# Substitutions in a minibinder against a Lactobacillaceae redox protein

The starting design was a 69-residue helical minibinder, modelled against a Lactobacillaceae redox protein described as a regulator of disulfide bond formation. Nothing here was measured: all structures and effects on binding were computed.

Target sequence: MEELRLSDFPILYTTQAVNEDGIEGHAYIPNGLEVAVSSPLKAVPGSNPEQLIGLALSTCLNATLEAIEKEHGQTHQSKVVTTVKMSRDRFGYQFFLDARVTIPEVDAETAARWLAIAETRCPVAKLVGPSANVTIQLA

Starting binder sequence: QPLTPAEREFEDASELKIHAMRKSLKAARQEAERSGSGEAIEAARRTERVVARGIERTEREFERFLESQ

The two are predicted to dock like this:
Amino acid sequence: MEELRLSDFPILYTTQAVNEDGIEGHAYIPNGLEVAVSSPLKAVPGSNPEQLIGLALSTCLNATLEAIEKEHGQTHQSKVVTTVKMSRDRFGYQFFLDARVTIPEVDAETAARWLAIAETRCPVAKLVGPSANVTIQLA
Amino acid sequence: QPLTPAEREFEDASELKIHAMRKSLKAARQEAERSGSGEAIEAARRTERVVARGIERTEREFERFLESQ
């Protein structure tokens, strides 16, 4: 029996995200999503790392909340709005993410409990949440 | 497999414990960055070790609870 494992749980999904063009051109998933990219500092159409990471957090966290709502017999009604800001720092650039969460049809105490549980389950929130630049709270 | 109400309650409690531990570690790391002091940096490292063990223990307690069901 092989003792070498990547994790205690099997890998359920693997993909590749590719950028060969830098900040002007395209980023893509082979045989899948293609996104035009451009600098956020120019008035040019296209996405950027700021938008992509904001969408990743909003999507993952809201999908987690949707599962929690379903567990309690509710239809999906939550909303996540992530504001992403970019500034310089001493050695380059930094992002700030501020996710504001609305969980309607439950009282504030229940909303706070569900959000705390969602933060423990959501893989994107677990990846970025340790950063001092990330805030996740009720709207 | 859907969790029973009792299993869900135990899972929720476990997740809330883990959330609180992660927030405590984040706060300790923020203080270390803000102050830059060796004392605050060592406190953050100590908190990290305590939190890692606490999360592992919490996960094991939940697993043992599930096994007892």

The binder's first helix lay along the target. At one end, binder Arg8 rested against target Glu71, while binder Glu11, Asp12 and Glu15 formed salt bridges with target Arg121. In the middle, binder Leu16, Ile18 and His19 covered a helical patch of target Ala116, Ile117, Glu119 and Thr120. Farther along, binder Lys26 and Gln30 met the target loop around Ala132. Each round began from the parent sequence, meaning the best design up to that point.

## Round 1: E15N

Binder Glu15 lay against target Ile117, Thr120 and Arg121, with a backbone hydrogen bond to Thr120 and a salt bridge to Arg121. Once E15N was made, predicted binding decreased relative to the parent sequence. The variant could not be placed reliably, perhaps because the shorter, neutral asparagine could not supply the salt bridge.

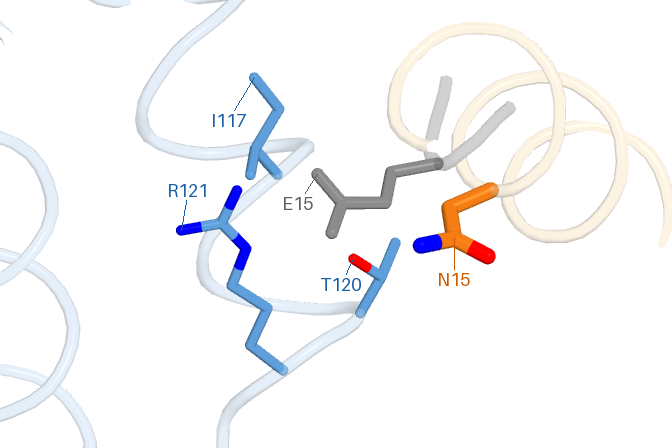
E15N beside target Ile117, Thr120 and Arg121, with the old side chain gray, the new one orange and target residues blue. Dashes in these pictures mark polar contacts in a single prediction; the text counts only contacts that most of the models share.

## Round 2: E15N + K26F

E15N was paired with replacement of binder Lys26, which hydrogen-bonded to the backbone of target Gly129, Ser131 and Val134. When both were introduced, binding was predicted to weaken, and the binding mode was uncertain. A phenyl ring cannot donate those hydrogen bonds, but E15N had already been unfavorable alone, so the share due to K26F was unknown.

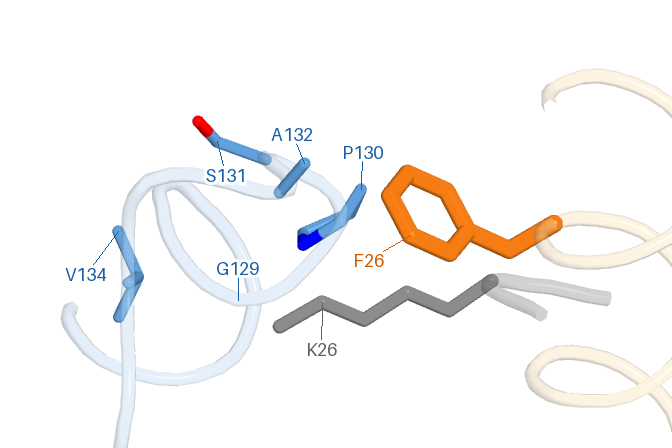
K26F beside target Gly129, Pro130, Ser131, Ala132 and Val134.

## Round 3: R8P

Binder Arg8, early in the first helix, touched target Glu71. With R8P applied, computed binding was reduced. No dependable placement emerged. Proline lacks a backbone amide hydrogen and may have disturbed the helix.

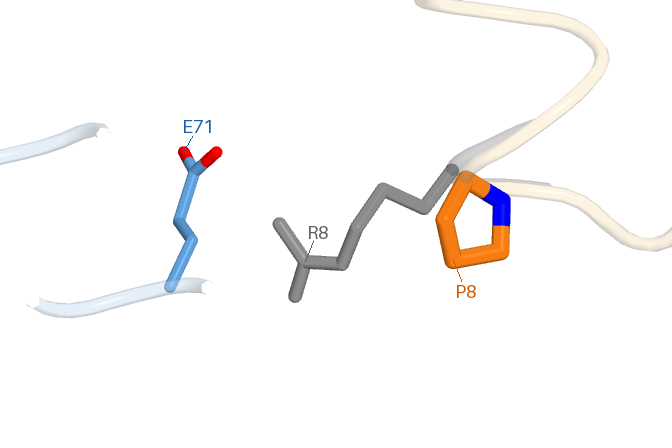
R8P near target Glu71, with the variant laid onto the parent's pose.

## Round 4: E11D + L16F

Binder Glu11 paired with target Arg121, and binder Leu16 sat against target Ile117. Under E11D + L16F, the modelled interface became weaker. The new contacts were unresolved. Aspartate's shorter reach or phenylalanine's bulk could have been responsible.

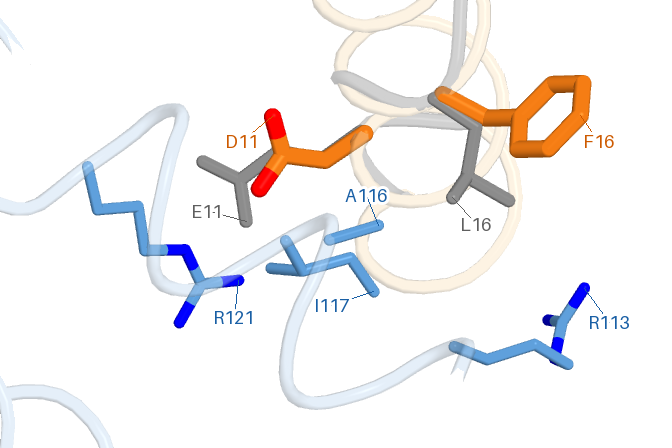
L16F and E11D, overlaid on the parent's pose, with target Arg113, Ala116, Ile117 and Arg121.

## Round 5: D12E + I18E

Binder Asp12 touched target Ile117 and paired with Arg121, while binder Ile18 leaned on target Thr120. As for D12E + I18E, the pair hurt predicted binding and left the docking uncertain. Lengthening the acid may have spoiled its fit, or a charge may have been unwelcome in place of isoleucine.

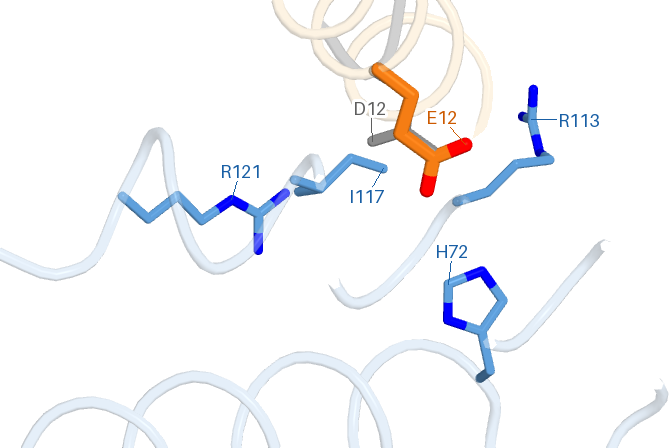
D12E, overlaid on the parent's pose, with target His72, Arg113, Ile117 and Arg121.

## Round 6: L16D

Binder Leu16 made a hydrophobic contact with target Ile117. Once it became aspartate, binding was expected to fall below that of the parent sequence. The model gave no trustworthy arrangement, plausibly because a short, charged side chain covers a nonpolar surface poorly and is costly to strip of water.

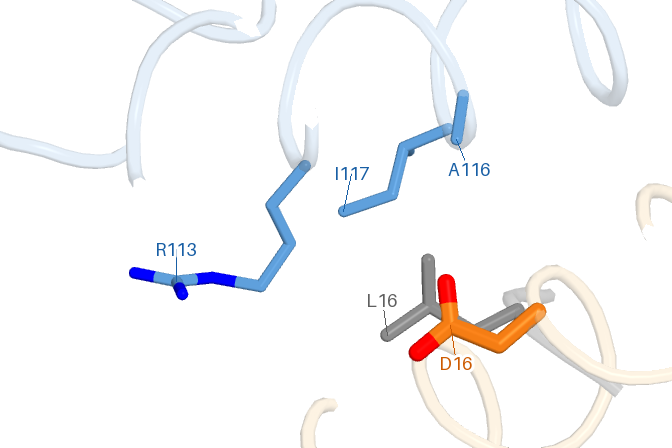
L16D beside target Arg113, Ala116 and Ile117.

## Round 7: R22K

Binder Arg22, in the first helix, only grazed target Thr120 and Lys126. When R22K was introduced, predicted binding weakened, and the binder had no well-defined position. The charge was unchanged, so arginine's reach or its broader hydrogen-bonding group may have mattered, though such light contacts did not explain the loss.

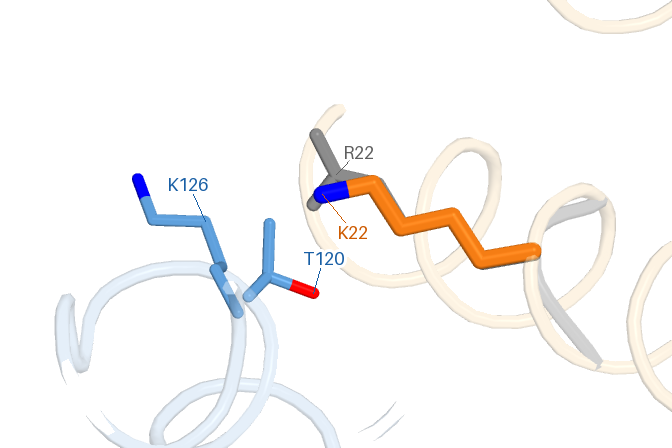
R22K, overlaid on the parent's pose, with target Thr120 and Lys126.

## Round 8: R8I

Binder Arg8, lying against target Glu71, was changed to isoleucine. With R8I applied, predicted binding was enhanced, and this variant became the parent sequence.

Ile8 kept the contact with Glu71. Binder Asp12 gained a hydrogen bond to target His72 and lost its salt bridge to target Arg121, while binder Glu11 came near the similarly charged target Glu71. A compact nonpolar side chain may have seated this end of the helix better, although the surrounding changes were mixed.

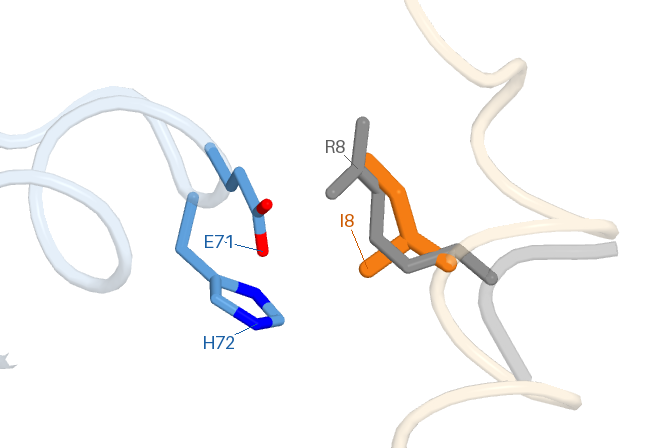
R8I beside target Glu71 and His72.

## Round 9: E59K

Binder Glu59, on the second helix, brushed target Leu6. Under E59K, the modelled interface became neither clearly stronger nor weaker, and the parent sequence stayed. Lys59 made no lasting contact, suggesting that charge mattered little at this peripheral position.

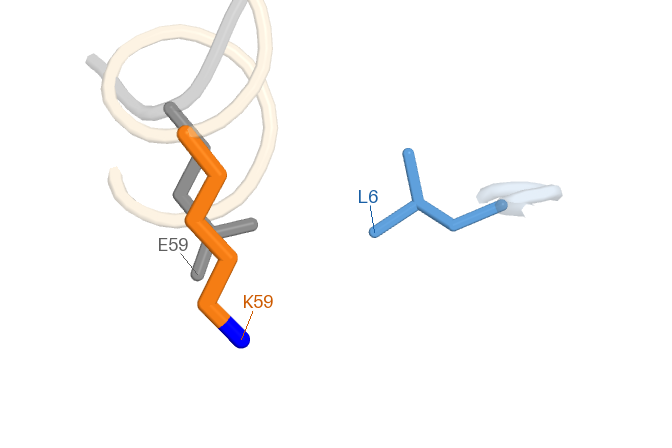
E59K near target Leu6.

## Round 10: Q30R + E63R

Binder Gln30 rested on target Ala132, whereas binder Glu63, on the second helix, had no consistent partner. Taken together, Q30R + E63R left predicted binding about the same and were not kept. Arg30 only skimmed Ala132, and Arg63 did not engage the target, so the added positive charges apparently found no use.

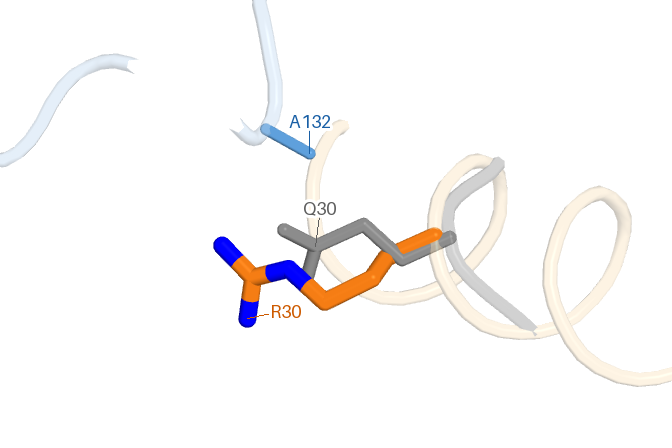
Q30R beside target Ala132.

## Round 11: E59F

Binder Glu59, in glancing contact with target Leu6, was changed to phenylalanine. Once this was done, binding was expected to stay level with the parent sequence, which was retained. Phe59 settled against target Phe9, but that aromatic contact brought no evident benefit.

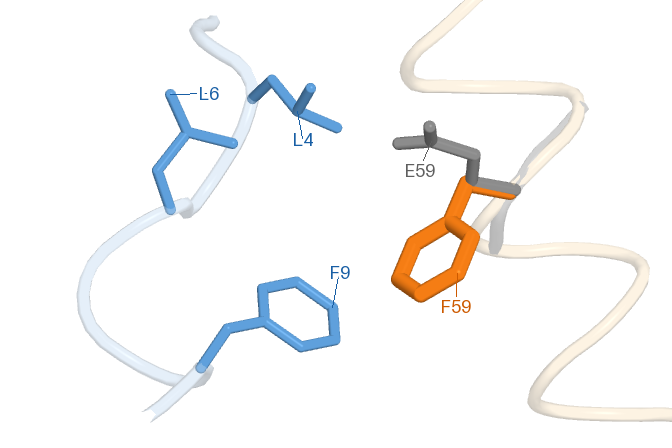
E59F near target Leu4, Leu6 and Phe9.

## Round 12: I8L + K26R

Binder Ile8 touched target Glu71. Binder Lys26 lay against target Pro130 and hydrogen-bonded to the backbone of Gly129, Ser131 and Val134. When I8L + K26R was introduced, binding was predicted to weaken greatly.

No reliable complex was obtained. The target's backbone oxygens may suit lysine's small ammonium group better than arginine's broad, flat guanidinium, but the change in branching at position 8 could also have contributed.

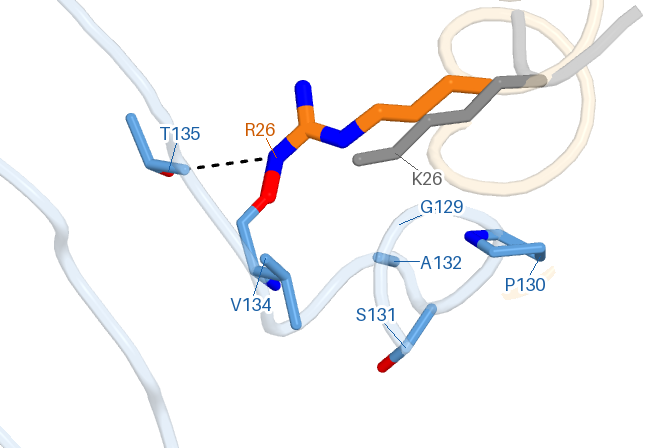
K26R beside target Gly129, Pro130, Ser131, Ala132, Val134 and Thr135.

## Round 13: I8P + E15N

These substitutions replaced binder Ile8, next to target Glu71, and binder Glu15, which engaged target Ile117, Thr120 and Arg121. With both applied, computed binding was sharply reduced, and the binder's placement was unclear. Pro8 and Asn15 had each been unfavorable in the starting design, so a disturbed helix may have compounded a missing salt bridge.

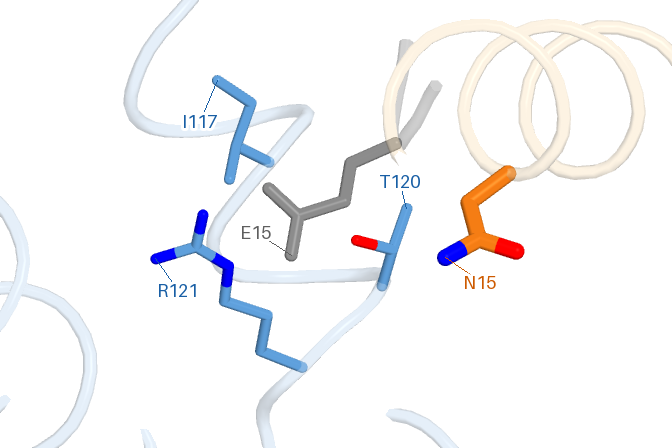
E15N beside target Ile117, Thr120 and Arg121.

## Round 14: L3K

Binder Leu3, in the loop before the first helix, had no persistent contact with the target. Under L3K, the predicted interface became much stronger, and L3K joined R8I in the parent sequence.

Lys3 lay against target Glu71 and formed a salt bridge with it. This probably outweighed its proximity to the positive target Arg121, and may also have eased repulsion between Glu71 and the binder's nearby acids.

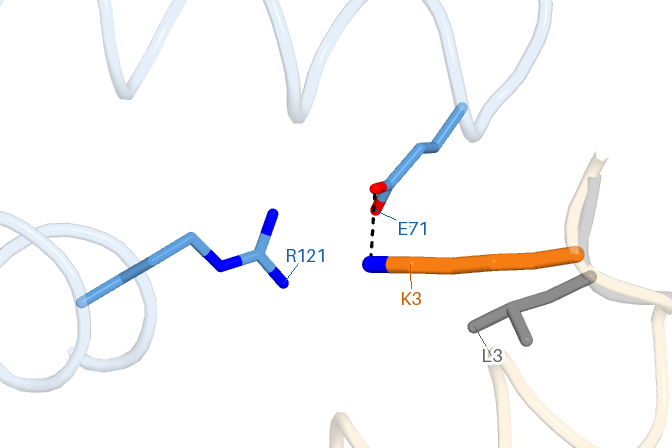
L3K beside target Glu71 and Arg121.

## Round 15: R22D + E33Q

Binder Arg22 lightly touched target Thr120 and Lys126, while binder Glu33, farther along the helix, had no regular target contact. As for R22D + E33Q, the pair hurt predicted binding. Neither new residue held a contact. Given round 7, losing arginine was the likelier cause, although E33Q was not tested alone.

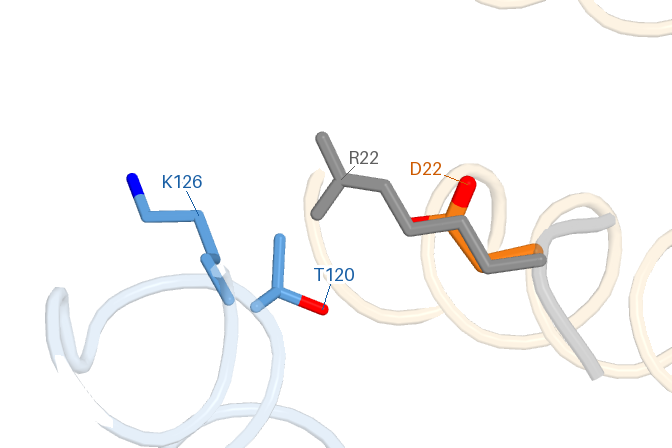
R22D near target Thr120 and Lys126.

## Round 16: H19Y + Q30I

Binder His19 sat against target Ala116 and Glu119, hydrogen-bonding to the latter, and binder Gln30 touched target Ala132. Once H19Y + Q30I was made, binding was expected to increase relative to the parent sequence, and both were carried forward.

Tyr19 kept the same neighbors without the hydrogen bond, and Ile30 stayed on Ala132. A larger ring may have covered the target helix better, or isoleucine may have better suited alanine's methyl group. Neither substitution could be credited separately.

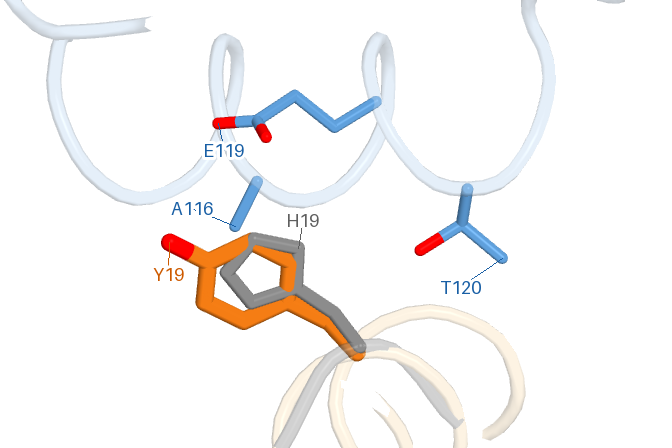
H19Y beside target Ala116, Glu119 and Thr120.

## Round 17: K3H + Y19F

Binder Lys3 formed a salt bridge with target Glu71, and binder Tyr19 covered target Ala116 and Glu119. When K3H + Y19F was introduced, predicted binding weakened. His3 lost steady contact with the target, whereas Phe19 preserved the packing. This pointed to the shorter, mostly neutral histidine, without excluding a role for tyrosine's hydroxyl.

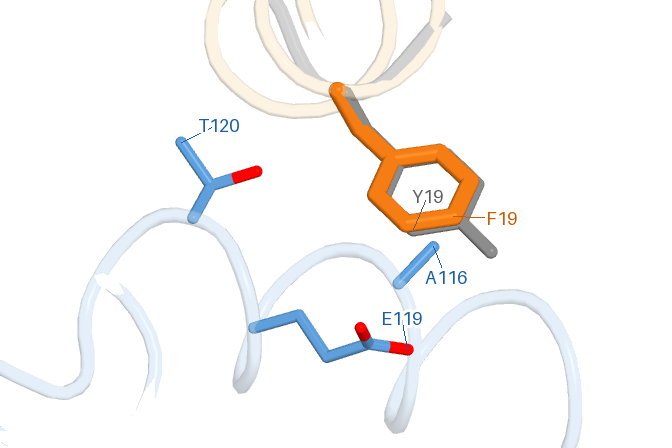
Y19F beside target Ala116, Glu119 and Thr120.

## Round 18: R22L

In this parent sequence, binder Arg22 hydrogen-bonded to the backbone of target Thr120 and lay against target Lys126. With R22L applied, modelled binding was reduced. Leu22 kept neither contact, presumably because it was shorter and had no side-chain hydrogen-bond donor.

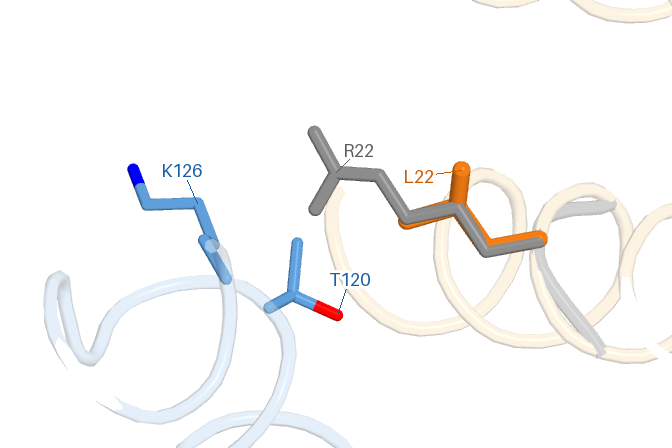
R22L near target Thr120 and Lys126.

## The resulting design: L3K + R8I + H19Y + Q30I

The best design was the variant from round 16. Its interface was modelled with confidence, and its predicted binding was far better than that of the starting design.

Final binder sequence: QPKTPAEIEFEDASELKIYAMRKSLKAARIEAERSGSGEAIEAARRTERVVARGIERTEREFERFLESQ

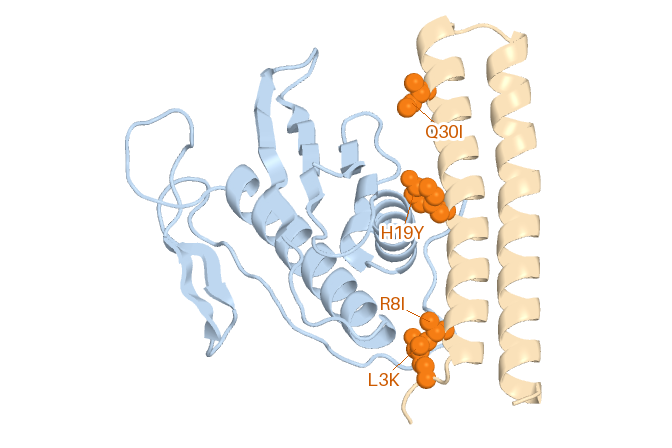
The whole final complex, with the target pale blue, the binder pale orange and side chains that differ from the start as orange spheres.

## What this target wants from a binder

The predictions favored a helix running from target Glu71, across Ile117 and Thr120, to the loop around Ala132. At the Glu71 end, they preferred a long cation at binder position 3 (lysine) and compact nonpolar packing at 8 (isoleucine). The best design also kept binder Glu11 and Glu15 paired with target Arg121, and binder Asp12 hydrogen-bonded to target His72.

In the middle, the favored binder placed hydrophobic Leu16 and Ile18 on target Ile117 and Thr120, with an aromatic ring at position 19 over target Ala116 and Glu119. Beyond these, long hydrogen-bond donors reached the target backbone: binder Arg22 to Thr120, and binder Lys26 to Gly129, Ser131 and Val134. Binder Ile30, on target Ala132, was favored in combination with Tyr19.

The predictions argued against proline at binder position 8, asparagine at 15, aspartate at 16 and every replacement tried for Arg22, even lysine. Variants replacing Lys26 also fared worse, though always alongside another substitution. Changes at positions 59 and 63 on the second helix offered no predicted gain.